# Reading a Binder Interface: A Minibinder on a Leucine-Rich Repeat Protein

## The two chains and the site

The target is a leucine-rich repeat domain-containing protein from *Emiliania huxleyi*, possibly one domain of it. The binder is a 63-residue minibinder.

Target sequence: MFRYFFGPEKPPPPPIDPKPWDGNHRLVEVPDGTTHIPRVAFYSKACLQEVTLPSSLVYVGSSSFANCSGLRSITIPDGCSVGKYAFQHCDIRSIVLPAGLKEIRSGTFCGCYRLRKIRLPASLERIQQSAFLWCHDLNHIRLPDGLISIGRSAFAYNNKL

Starting binder sequence: MTKEEKKEEFVKLGKAFLKGDRTVFGELLYVAYQLGLDDIFDEIEENEGFTEERLAEIKKELN

The predicted pose of the binder on its target:
């Protein structure tokens, strides 16, 4: 209809409303065929250390792994979008970002104090507000040639940059 | 946490969010879920329609 009237430069919101997972496992294998991790799905699951995401996944919901203080690594499947604050305050030391990712949304790695390095995909165009806020150990990041914008405080309080 | 404590926490987080503290985003969504306020998730996430007036309206409805 009137696309310019709504001015949506970003993808529409994820279709899955919040649906917190009720388990407390250290290791989680998300079943094959799962397409969406709901918003806040693993919010504050401090016992969670490893998550295996299936290649069918197209969406990691906003804050879905926020405060997973034991989560050390995760591989995001290609073609999967990642919501705001998805890994806020995780213990992530390594992460594999999907090829083709255009943006790192607001706060995605806010407070990942153990993240030392991250490989940004060549396709990346935007790093939004607070994306790497309080990444105290982040000591090297190569900005890809196609980067258009870096949001406010995206790298604030990064002692080793 | 009692239902009354969750309501107080929601209002506190909502006010902080509206004053510009976006780091409370996940906690705000989670407490909203706990209170059954499923209709406001997109308002909060898109920062559209979740206003001081909306927060006051929700606070009144929760009582």
């Amino acid at each position: 209809m009137f696309r310019y009237f709504f001015g949506p430069e970003k993808p529409p919101p994820p279709p899955i409303d919040p649906k917190p997972w009720d388990g407390n496992h250290r290791l989680v294998e998300v079943p094959d065929g799962t397409t969406h991790i709901p918003r806040v799905a693993f919010y504050s699951k401090a016992c969670l250390q490893e998550v295996t995401l299936p290649s069918s996944l197209v969406y990691v919901g906003s804050s879905s792994f926020a405060n997973c203080s034991g989560l050390r690594s995760i591989t995001i499947p290609d073609g999967c979008s990642v919501g705001k604050y998805a890994f806020q305050h995780c213990d992530i030391r390594s992460i594999v970002l999907p090829a083709g990712l255009k943006e790192i949304r607001s706060g995605t790695f806010c407070g990942c104090y153990r993240l030392r390095k991250i490989r940004l995909p060549a396709s990346l165009e935007r790093i939004q507000q607070s994306a790497f806020l309080w990444c105290h150990d982040l000591n090297h990041i190569r900005l890809p040639d196609g980067l258009i914008s870096i949001g406010r405080s995206a790298f604030a309080y990064n002692n080793k940059l | 946490m009692t239902k009354e404590e969750k309501k107080e926490e929601f209002v506190k987080l909502g006010k902080a969010f509206l004053k510009g503290d976006r780091t409370v985003f996940g906690e705000l969504l989670y407490v909203a879920y706990q209170l059954g306020l499923d209709d406001i998730f997109d308002e909060i996430e898109e920062n559209e329609g979740f206003t001081e007036e909306r927060l006051a309206e929700i606070k009144k409805e929760l009582n």

The structures and the verdicts on binding in these notes are all computed; none has been measured.

The target's site is made of loops. It offers prolines (Pro11, Pro18, Pro20), a greasy patch around Val40 and Tyr43, polar Ser62, and charged Asp17, Arg39 and Lys84. The binder meets it with helices 2 and 3. On helix 2, Phe25 lies against target Ser62, Lys84 and Tyr85, Leu29 against Val40, Tyr30 against Pro20, Val40 and Tyr43, and Tyr33 against Pro18 and Pro20. On helix 3, Phe41 covers Asp17 and Pro18, while Asp42 and Glu45 form salt bridges with Arg39.

Each design below changes several binder residues of the working design at once. Its swaps are kept only if it is predicted to bind better.

## Both helices around Arg39 and Tyr85

The first design combines Arg22→Asn + Thr23→Met + Phe41→Met + Glu45→Asp. This variant is predicted to gain affinity for the target, so all four swaps enter the working design. Met23 keeps the backbone hydrogen bond to target Gln88 and the contact with Trp134, and adds Cys110. Met41 leaves Asp17 and Pro18 for Arg39. Asp45 keeps its predecessor's salt bridge with Arg39 and hydrogen bonds to Ser62 and Lys84, while Asn22 gives up a backbone hydrogen bond to Tyr85. The binder also shifts on the target, bringing Leu29 against Arg39 and Ser62. A plausible reason for the gain is the extra nonpolar contact from Met23.

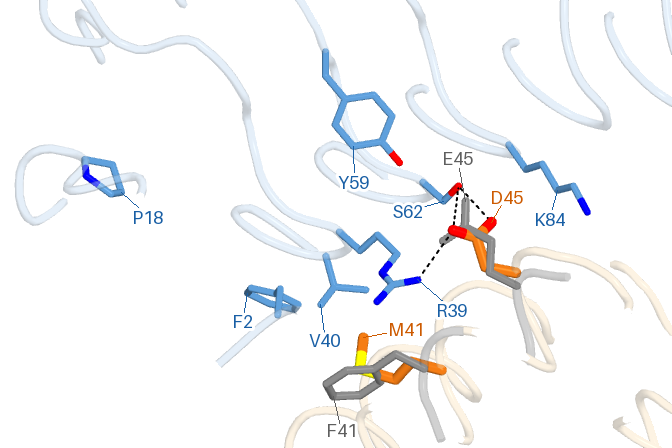
Glu45→Asp and Phe41→Met near target Arg39, Ser62 and Lys84, with the old side chains in gray, the new ones in orange and the target's residues in blue. Here and below, any dashes link polar atoms that lie close in one sampled model; the text follows the consensus of the predictions, so the two can differ.

Next comes Asn22→Ile + Gly26→Ile + Met41→Gln. The variant's predicted binding falls far short of the working design, and the model finds no dependable placement for it. Before the swaps, Gly26 sits close to target Val40, Tyr43, Ser63 and Gln88, Asn22 lies near Tyr85 and Gln129, and Met41 rests on Arg39. Isoleucine is much bulkier than glycine, so crowding at position 26 may contribute.

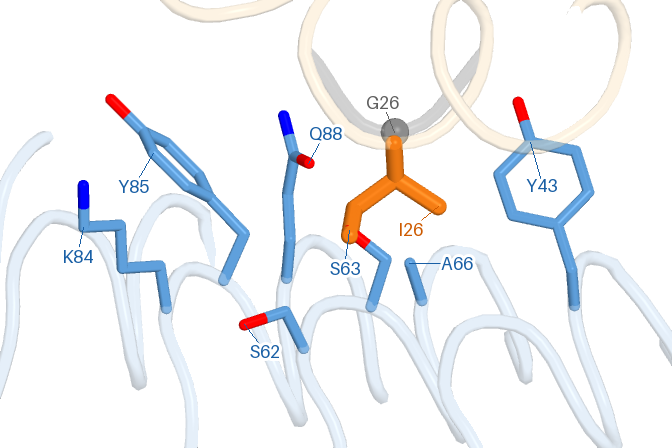
Gly26→Ile laid onto the earlier design's pose, near target Tyr43, Ser63 and Gln88.

The following design carries Asp38→Asn + Asp39→Ala + Asp45→Pro. According to the prediction, these swaps make the binder much worse at holding the target, again with no trustworthy placement. Asp38 only grazes Arg39 and Asp39 has no steady contact, but Asp45 holds Arg39, Ser62 and Lys84. Proline has no charge to pair with arginine, which probably matters here, though the three swaps are not separated.

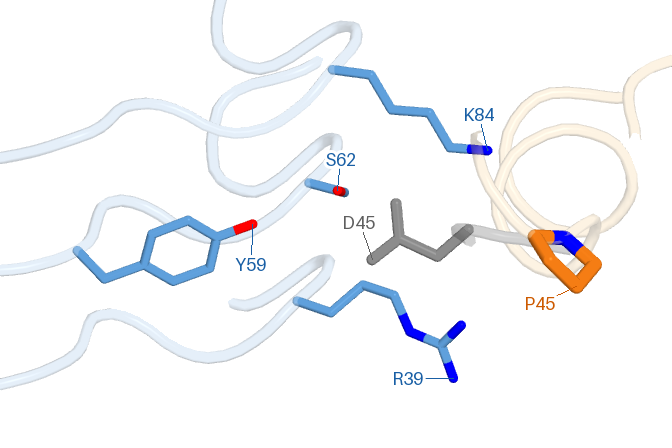
Asp45→Pro near target Arg39, Ser62 and Lys84.

## The Cys110 end and the Arg39 side

Now take Glu9→Arg + Met23→Ile + Met41→Ala + Glu43→Met. If these are introduced into the binder, binding to the target is expected to weaken, plainly but not drastically. Ile23 keeps the backbone hydrogen bond to Gln88 and the contact with Trp134 but loses Cys110. Ala41 no longer reaches Arg39, as might be expected of so short a side chain. Positions 9 and 43 touch nothing steadily before or after. Tyr33 and Glu46 pick up new contacts with Arg39, while Leu29 lets go of Arg39 and Ser62.

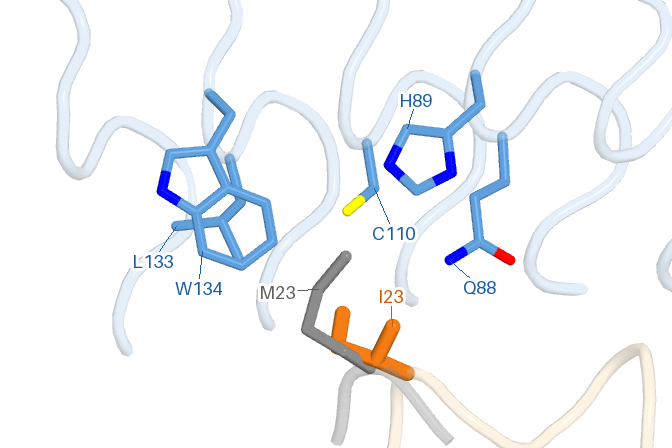
Met23→Ile near target Gln88, Cys110 and Trp134.

Another design has Leu29→Tyr + Asp38→Tyr + Asp42→Pro + Asp45→Pro. The combined change seems to hurt badly in the prediction, and no reliable docking emerges. Leu29 had been lying against Arg39, Val40 and Ser62, and Asp42 and Asp45 had both paired with Arg39. Losing two negative charges beside an arginine is a likely part of the cost.

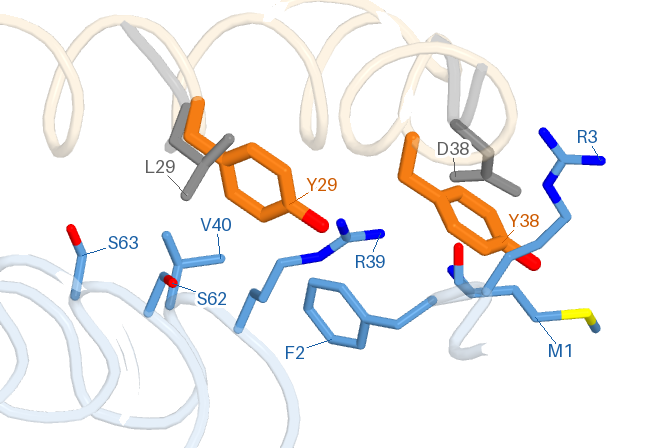
Leu29→Tyr and Asp38→Tyr laid onto the earlier design's pose, near target Arg39, Val40 and Ser62.

## The aromatic face of helix 2

The next set is Phe25→His + Tyr30→Phe + Tyr33→Thr + Asn47→Thr. This variant is predicted to lose a great deal of affinity for the target. His25 gains a hydrogen bond to Ser63 and stays on Tyr85, but gives up Ser62 and Lys84. Phe30 keeps Val40 and Tyr43, Thr33 merely grazes Val40, and Thr47 stays near Lys84 as before. Leu29 also loses Arg39 and Ser62. The smaller threonine offers less surface to Val40, one modest reason among several possible ones.

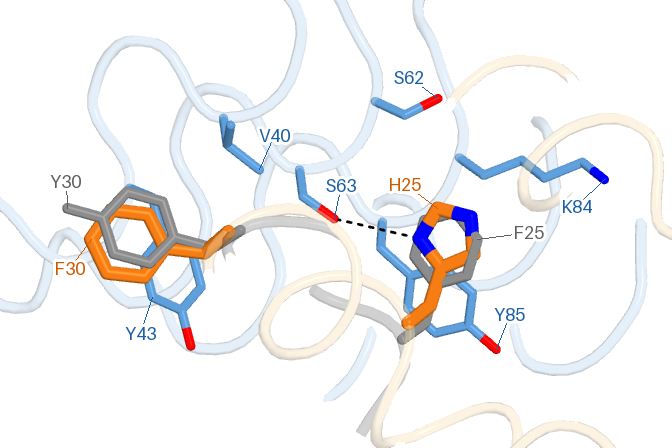
Phe25→His and Tyr30→Phe near target Val40, Tyr43, Ser63 and Tyr85.

Then comes Asn22→Gly + Met23→Tyr + Tyr30→Ala + Asp45→Tyr. The variant's binding is predicted to underperform the working design by a wide margin, with its placement left uncertain. The swaps touch both ends of the interface: Met23 on Cys110 and Trp134, Tyr30 on Val40 and Tyr43, and Asp45 on Arg39, Ser62 and Lys84. Alanine is far smaller than tyrosine, so position 30 probably covers less of the greasy patch.

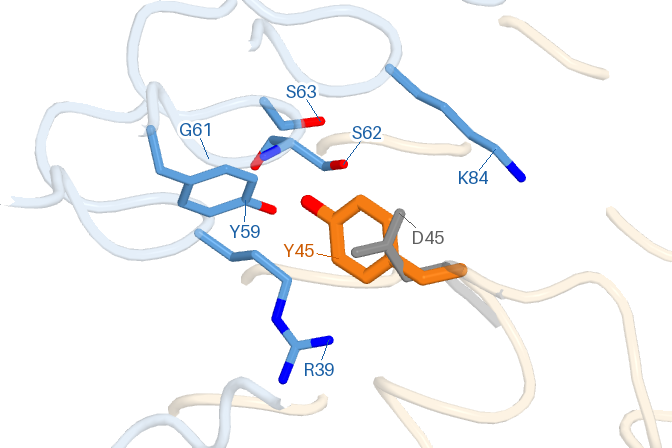
Asp45→Tyr laid onto the earlier design's pose, near target Arg39, Ser62 and Lys84.

## Helix 3 facing Arg39

The design to consider now is Asp38→Ser + Met41→Lys + Asp45→Ser. According to the prediction, these swaps make the binder far worse at holding the target, and the model cannot settle where it sits. All three original residues lie at or near Arg39. The set removes two negative charges and adds a positive one, a poor match for an arginine on the other side.

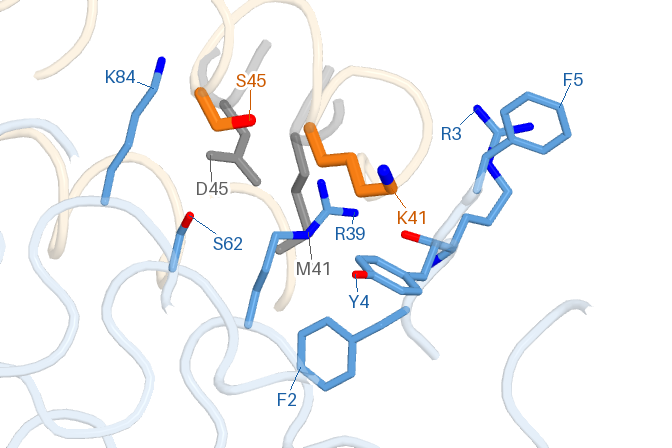
Asp45→Ser and Met41→Lys laid onto the earlier design's pose, near target Arg39, Ser62 and Lys84.

A related set is Leu29→Val + Asp45→Leu + Asn47→Gly. If it is introduced into the binder, binding is predicted to weaken severely, and no convincing placement survives. Asn47 only skims Lys84, whereas Leu29 and Asp45 both have firm contacts. Leucine at 45 cannot form a salt bridge with Arg39, so that swap is a reasonable suspect, not a proven one.

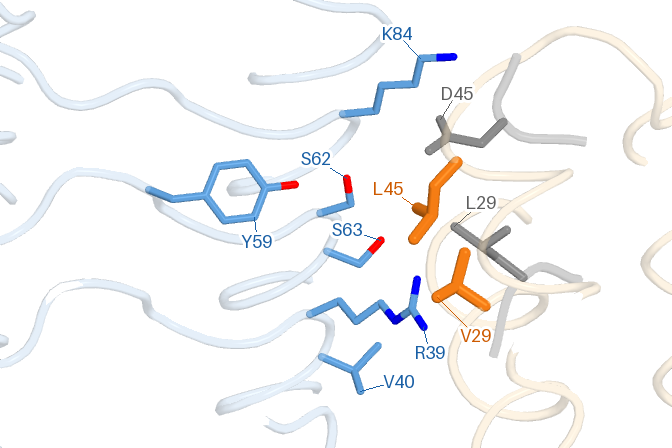
Asp45→Leu and Leu29→Val near target Arg39, Val40 and Ser62.

## The Tyr85 corner

Here the swaps are Asn22→Asp + Met41→Ile + Ile44→Thr. Together they seem to hurt greatly in the prediction. Yet Asp22 gains contacts: hydrogen bonds to target Tyr85 and Ser130, and a backbone hydrogen bond to Gln88. Elsewhere the binder shifts, Phe25 loses Ser62 and Lys84, Ile41 only grazes Arg39 and Lys84, and Asp42 loses its salt bridge with Arg39. That lost charge pair may outweigh the local gains.

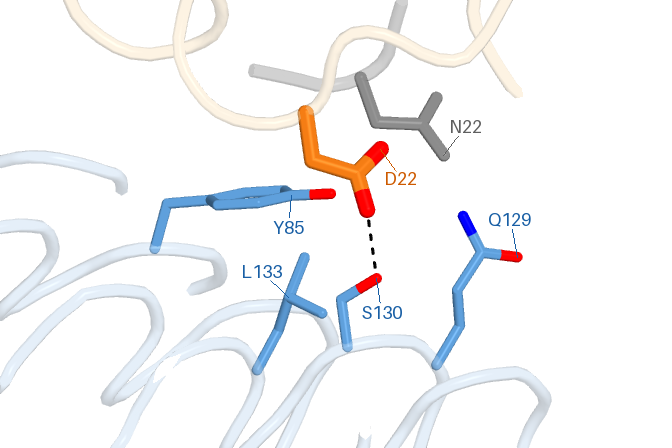
Asn22→Asp near target Tyr85, Gln129 and Ser130.

At the same corner, try Asn22→Ser + Phe25→Met + Glu27→Leu + Tyr30→His. This variant is predicted to lose much of its affinity for the target. Ser22 hydrogen bonds to Tyr85 and Leu27 now rests on Tyr43. Against that, Met25 drops Ser62, His30 drops Val40, and Leu29 drops Arg39 and Ser62. Histidine is more polar than tyrosine and may suit Val40 less well.

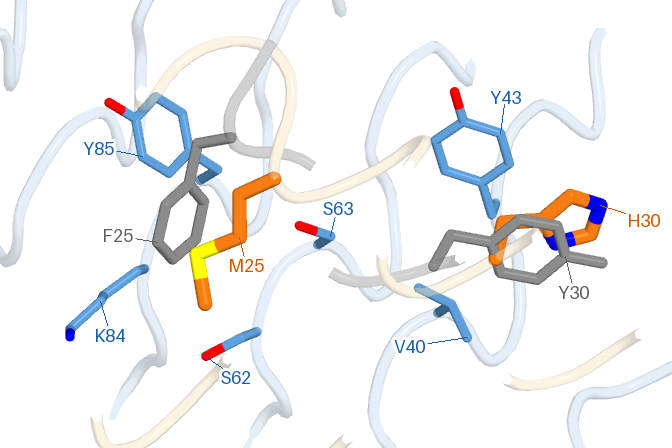
Phe25→Met and Tyr30→His near target Val40, Tyr43, Ser62 and Tyr85.

## The middle of helix 2

The next design is Gly26→Glu + Glu27→Asp + Tyr30→Lys + Asp45→Ala. Its predicted binding trails the working design by a long way, without a stable answer for how it docks. Gly26 and Glu27 lie close to the target, Tyr30 covers Val40 and Tyr43, and Asp45 pairs with Arg39. Alanine leaves that arginine without its partner at 45, one likely cost among four swaps.

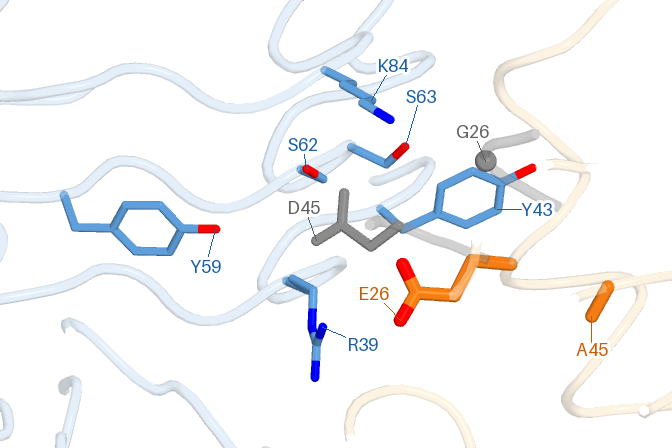
Asp45→Ala and Gly26→Glu laid onto the earlier design's pose, near target Arg39, Tyr43 and Ser63.

Consider also Met23→Asp + Leu29→Trp + Met41→Leu. According to the prediction, the set makes the binder much worse at holding the target, and its docking is unresolved. Met23 had been resting on Cys110 and Trp134, Leu29 on Arg39, Val40 and Ser62, and Met41 on Arg39. A charged aspartate is probably a poor replacement for methionine beside Cys110 and Trp134.

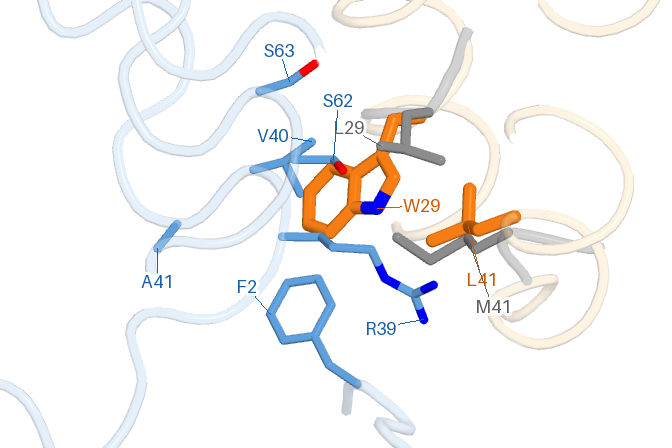
Leu29→Trp and Met41→Leu laid onto the earlier design's pose, near target Arg39, Val40 and Ser62.

## The proline edge and its neighbors

This design brings Tyr33→Lys + Glu46→Tyr + Thr51→Asp. If these are introduced into the binder, binding to the target is predicted to improve, and all three join the working design. Tyr33 had touched only Val40. Lys33 keeps that contact, adds Asp17 and Pro20, and its side chain hydrogen bonds to the backbone of Asp17. Tyr46 reaches Pro11, where Glu46 had only brushed Lys84. Asp51 touches nothing steadily, and Leu29 loses Arg39 and Ser62. A positive lysine beside a negative aspartate is a sensible source of the gain.

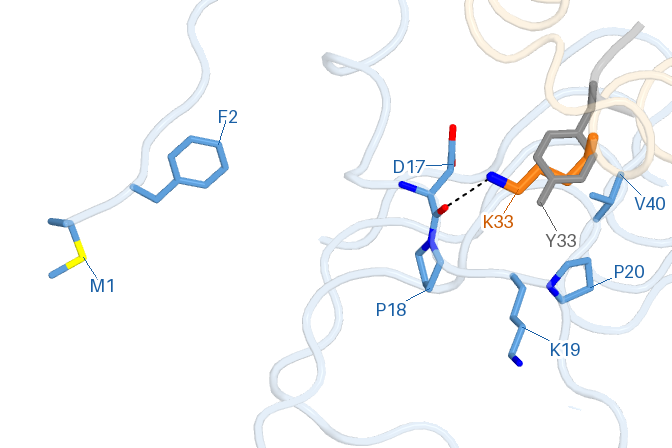
Tyr33→Lys near target Asp17, Pro20 and Val40.

From there, one design makes Tyr30→Arg + Met41→Phe + Asp45→Gln + Tyr46→Asp. The change seems to hurt severely in the prediction, and the docking becomes unreliable. Tyr30 had covered Pro20, Val40 and Tyr43, Met41 had rested on Arg39, and Tyr46 on Pro11. Glutamine is polar but uncharged, so it cannot replace Asp45's salt bridge with Arg39.

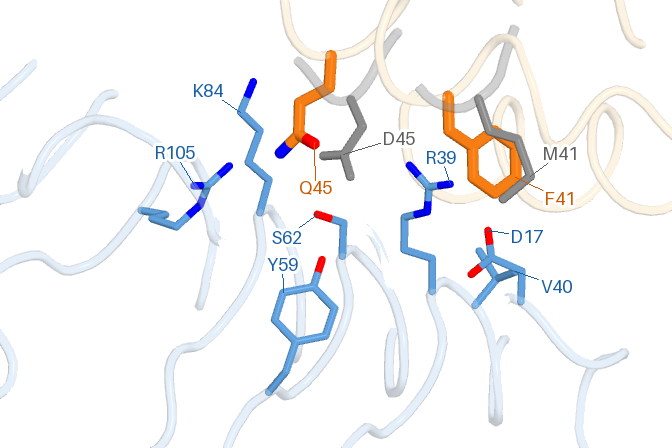
Asp45→Gln and Met41→Phe laid onto the earlier design's pose, near target Arg39, Ser62 and Lys84.

A quieter-looking set is Glu27→Ile + Leu29→Met + Asp38→Glu. This variant is predicted to lose affinity for the target by a large margin, with no settled placement. Leu29 rests on Val40, Glu27 skims Tyr43, and Asp38 skims Asp17 and Arg39. These contacts do not explain so large a loss, especially as Asp38→Glu keeps the charge.

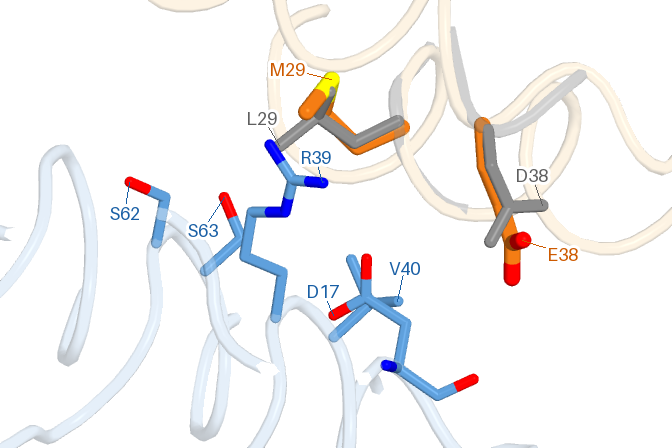
Leu29→Met and Asp38→Glu laid onto the earlier design's pose, near target Asp17, Arg39 and Val40.

Finally, there is Asn22→Gly + Phe25→Ser + Tyr30→Ile. The variant's binding is predicted to fall well below the working design, and the model gives no firm docking. Phe25 had covered Ser62, Lys84 and Tyr85, and Tyr30 had covered Pro20, Val40 and Tyr43. Both swaps remove an aromatic ring, and serine is also much smaller, so lost coverage is a fair inference.

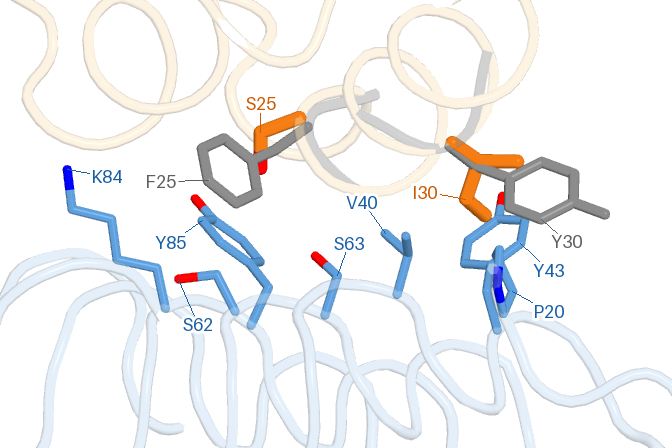
Tyr30→Ile and Phe25→Ser laid onto the earlier design's pose, near target Val40, Tyr43, Lys84 and Tyr85.

## The resulting complex

The overall best is the design that brought in Lys33, Tyr46 and Asp51 on top of Asn22, Met23, Met41 and Asp45. It is predicted to bind far better than the starting design.

Final binder sequence: MTKEEKKEEFVKLGKAFLKGDNMVFGELLYVAKQLGLDDIMDEIDYNEGFDEERLAEIKKELN

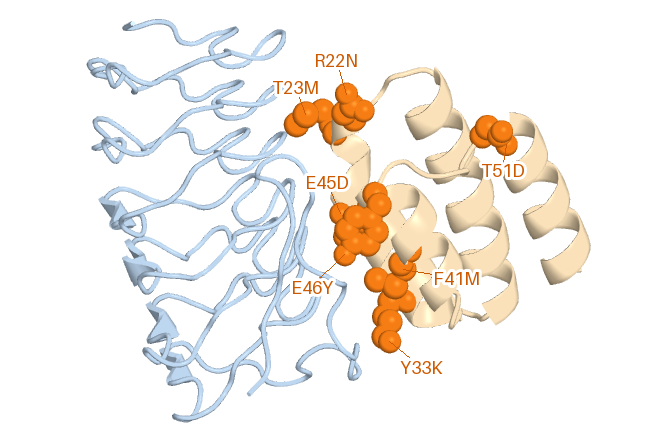
The whole final complex, with the target in pale blue, the binder in pale orange and the side chains that differ from the start as orange spheres.

## What this target wants from a binder

The predictions favor an acid at position 45, facing target Arg39, Ser62 and Lys84. Glutamate and aspartate both serve there, while every set that put proline, tyrosine, serine, leucine, alanine or glutamine in its place did far worse. Asp42 offers Arg39 a second negative partner and is best kept.

On helix 2, they favor Phe25 over Ser62, Lys84 and Tyr85, Leu29 on Val40, and Tyr30 on Pro20, Val40 and Tyr43. No set that altered any of these came out ahead, even when Phe30 kept its predecessor's contacts. Gly26 is best left small. Methionine suits position 23 near Cys110, and position 41 against Arg39.

At the edge, lysine at 33 suits Asp17 and Pro20, and tyrosine at 46 suits Pro11. At position 22, new hydrogen bonds to Tyr85 did not rescue the sets that carried them, so a local gain is no guarantee.

The main things to avoid are losing the acid at 45, adding bulk at 26 and trimming the aromatics at 25 and 30. Because swaps always came in groups, these are patterns across sets, not proven effects of single residues.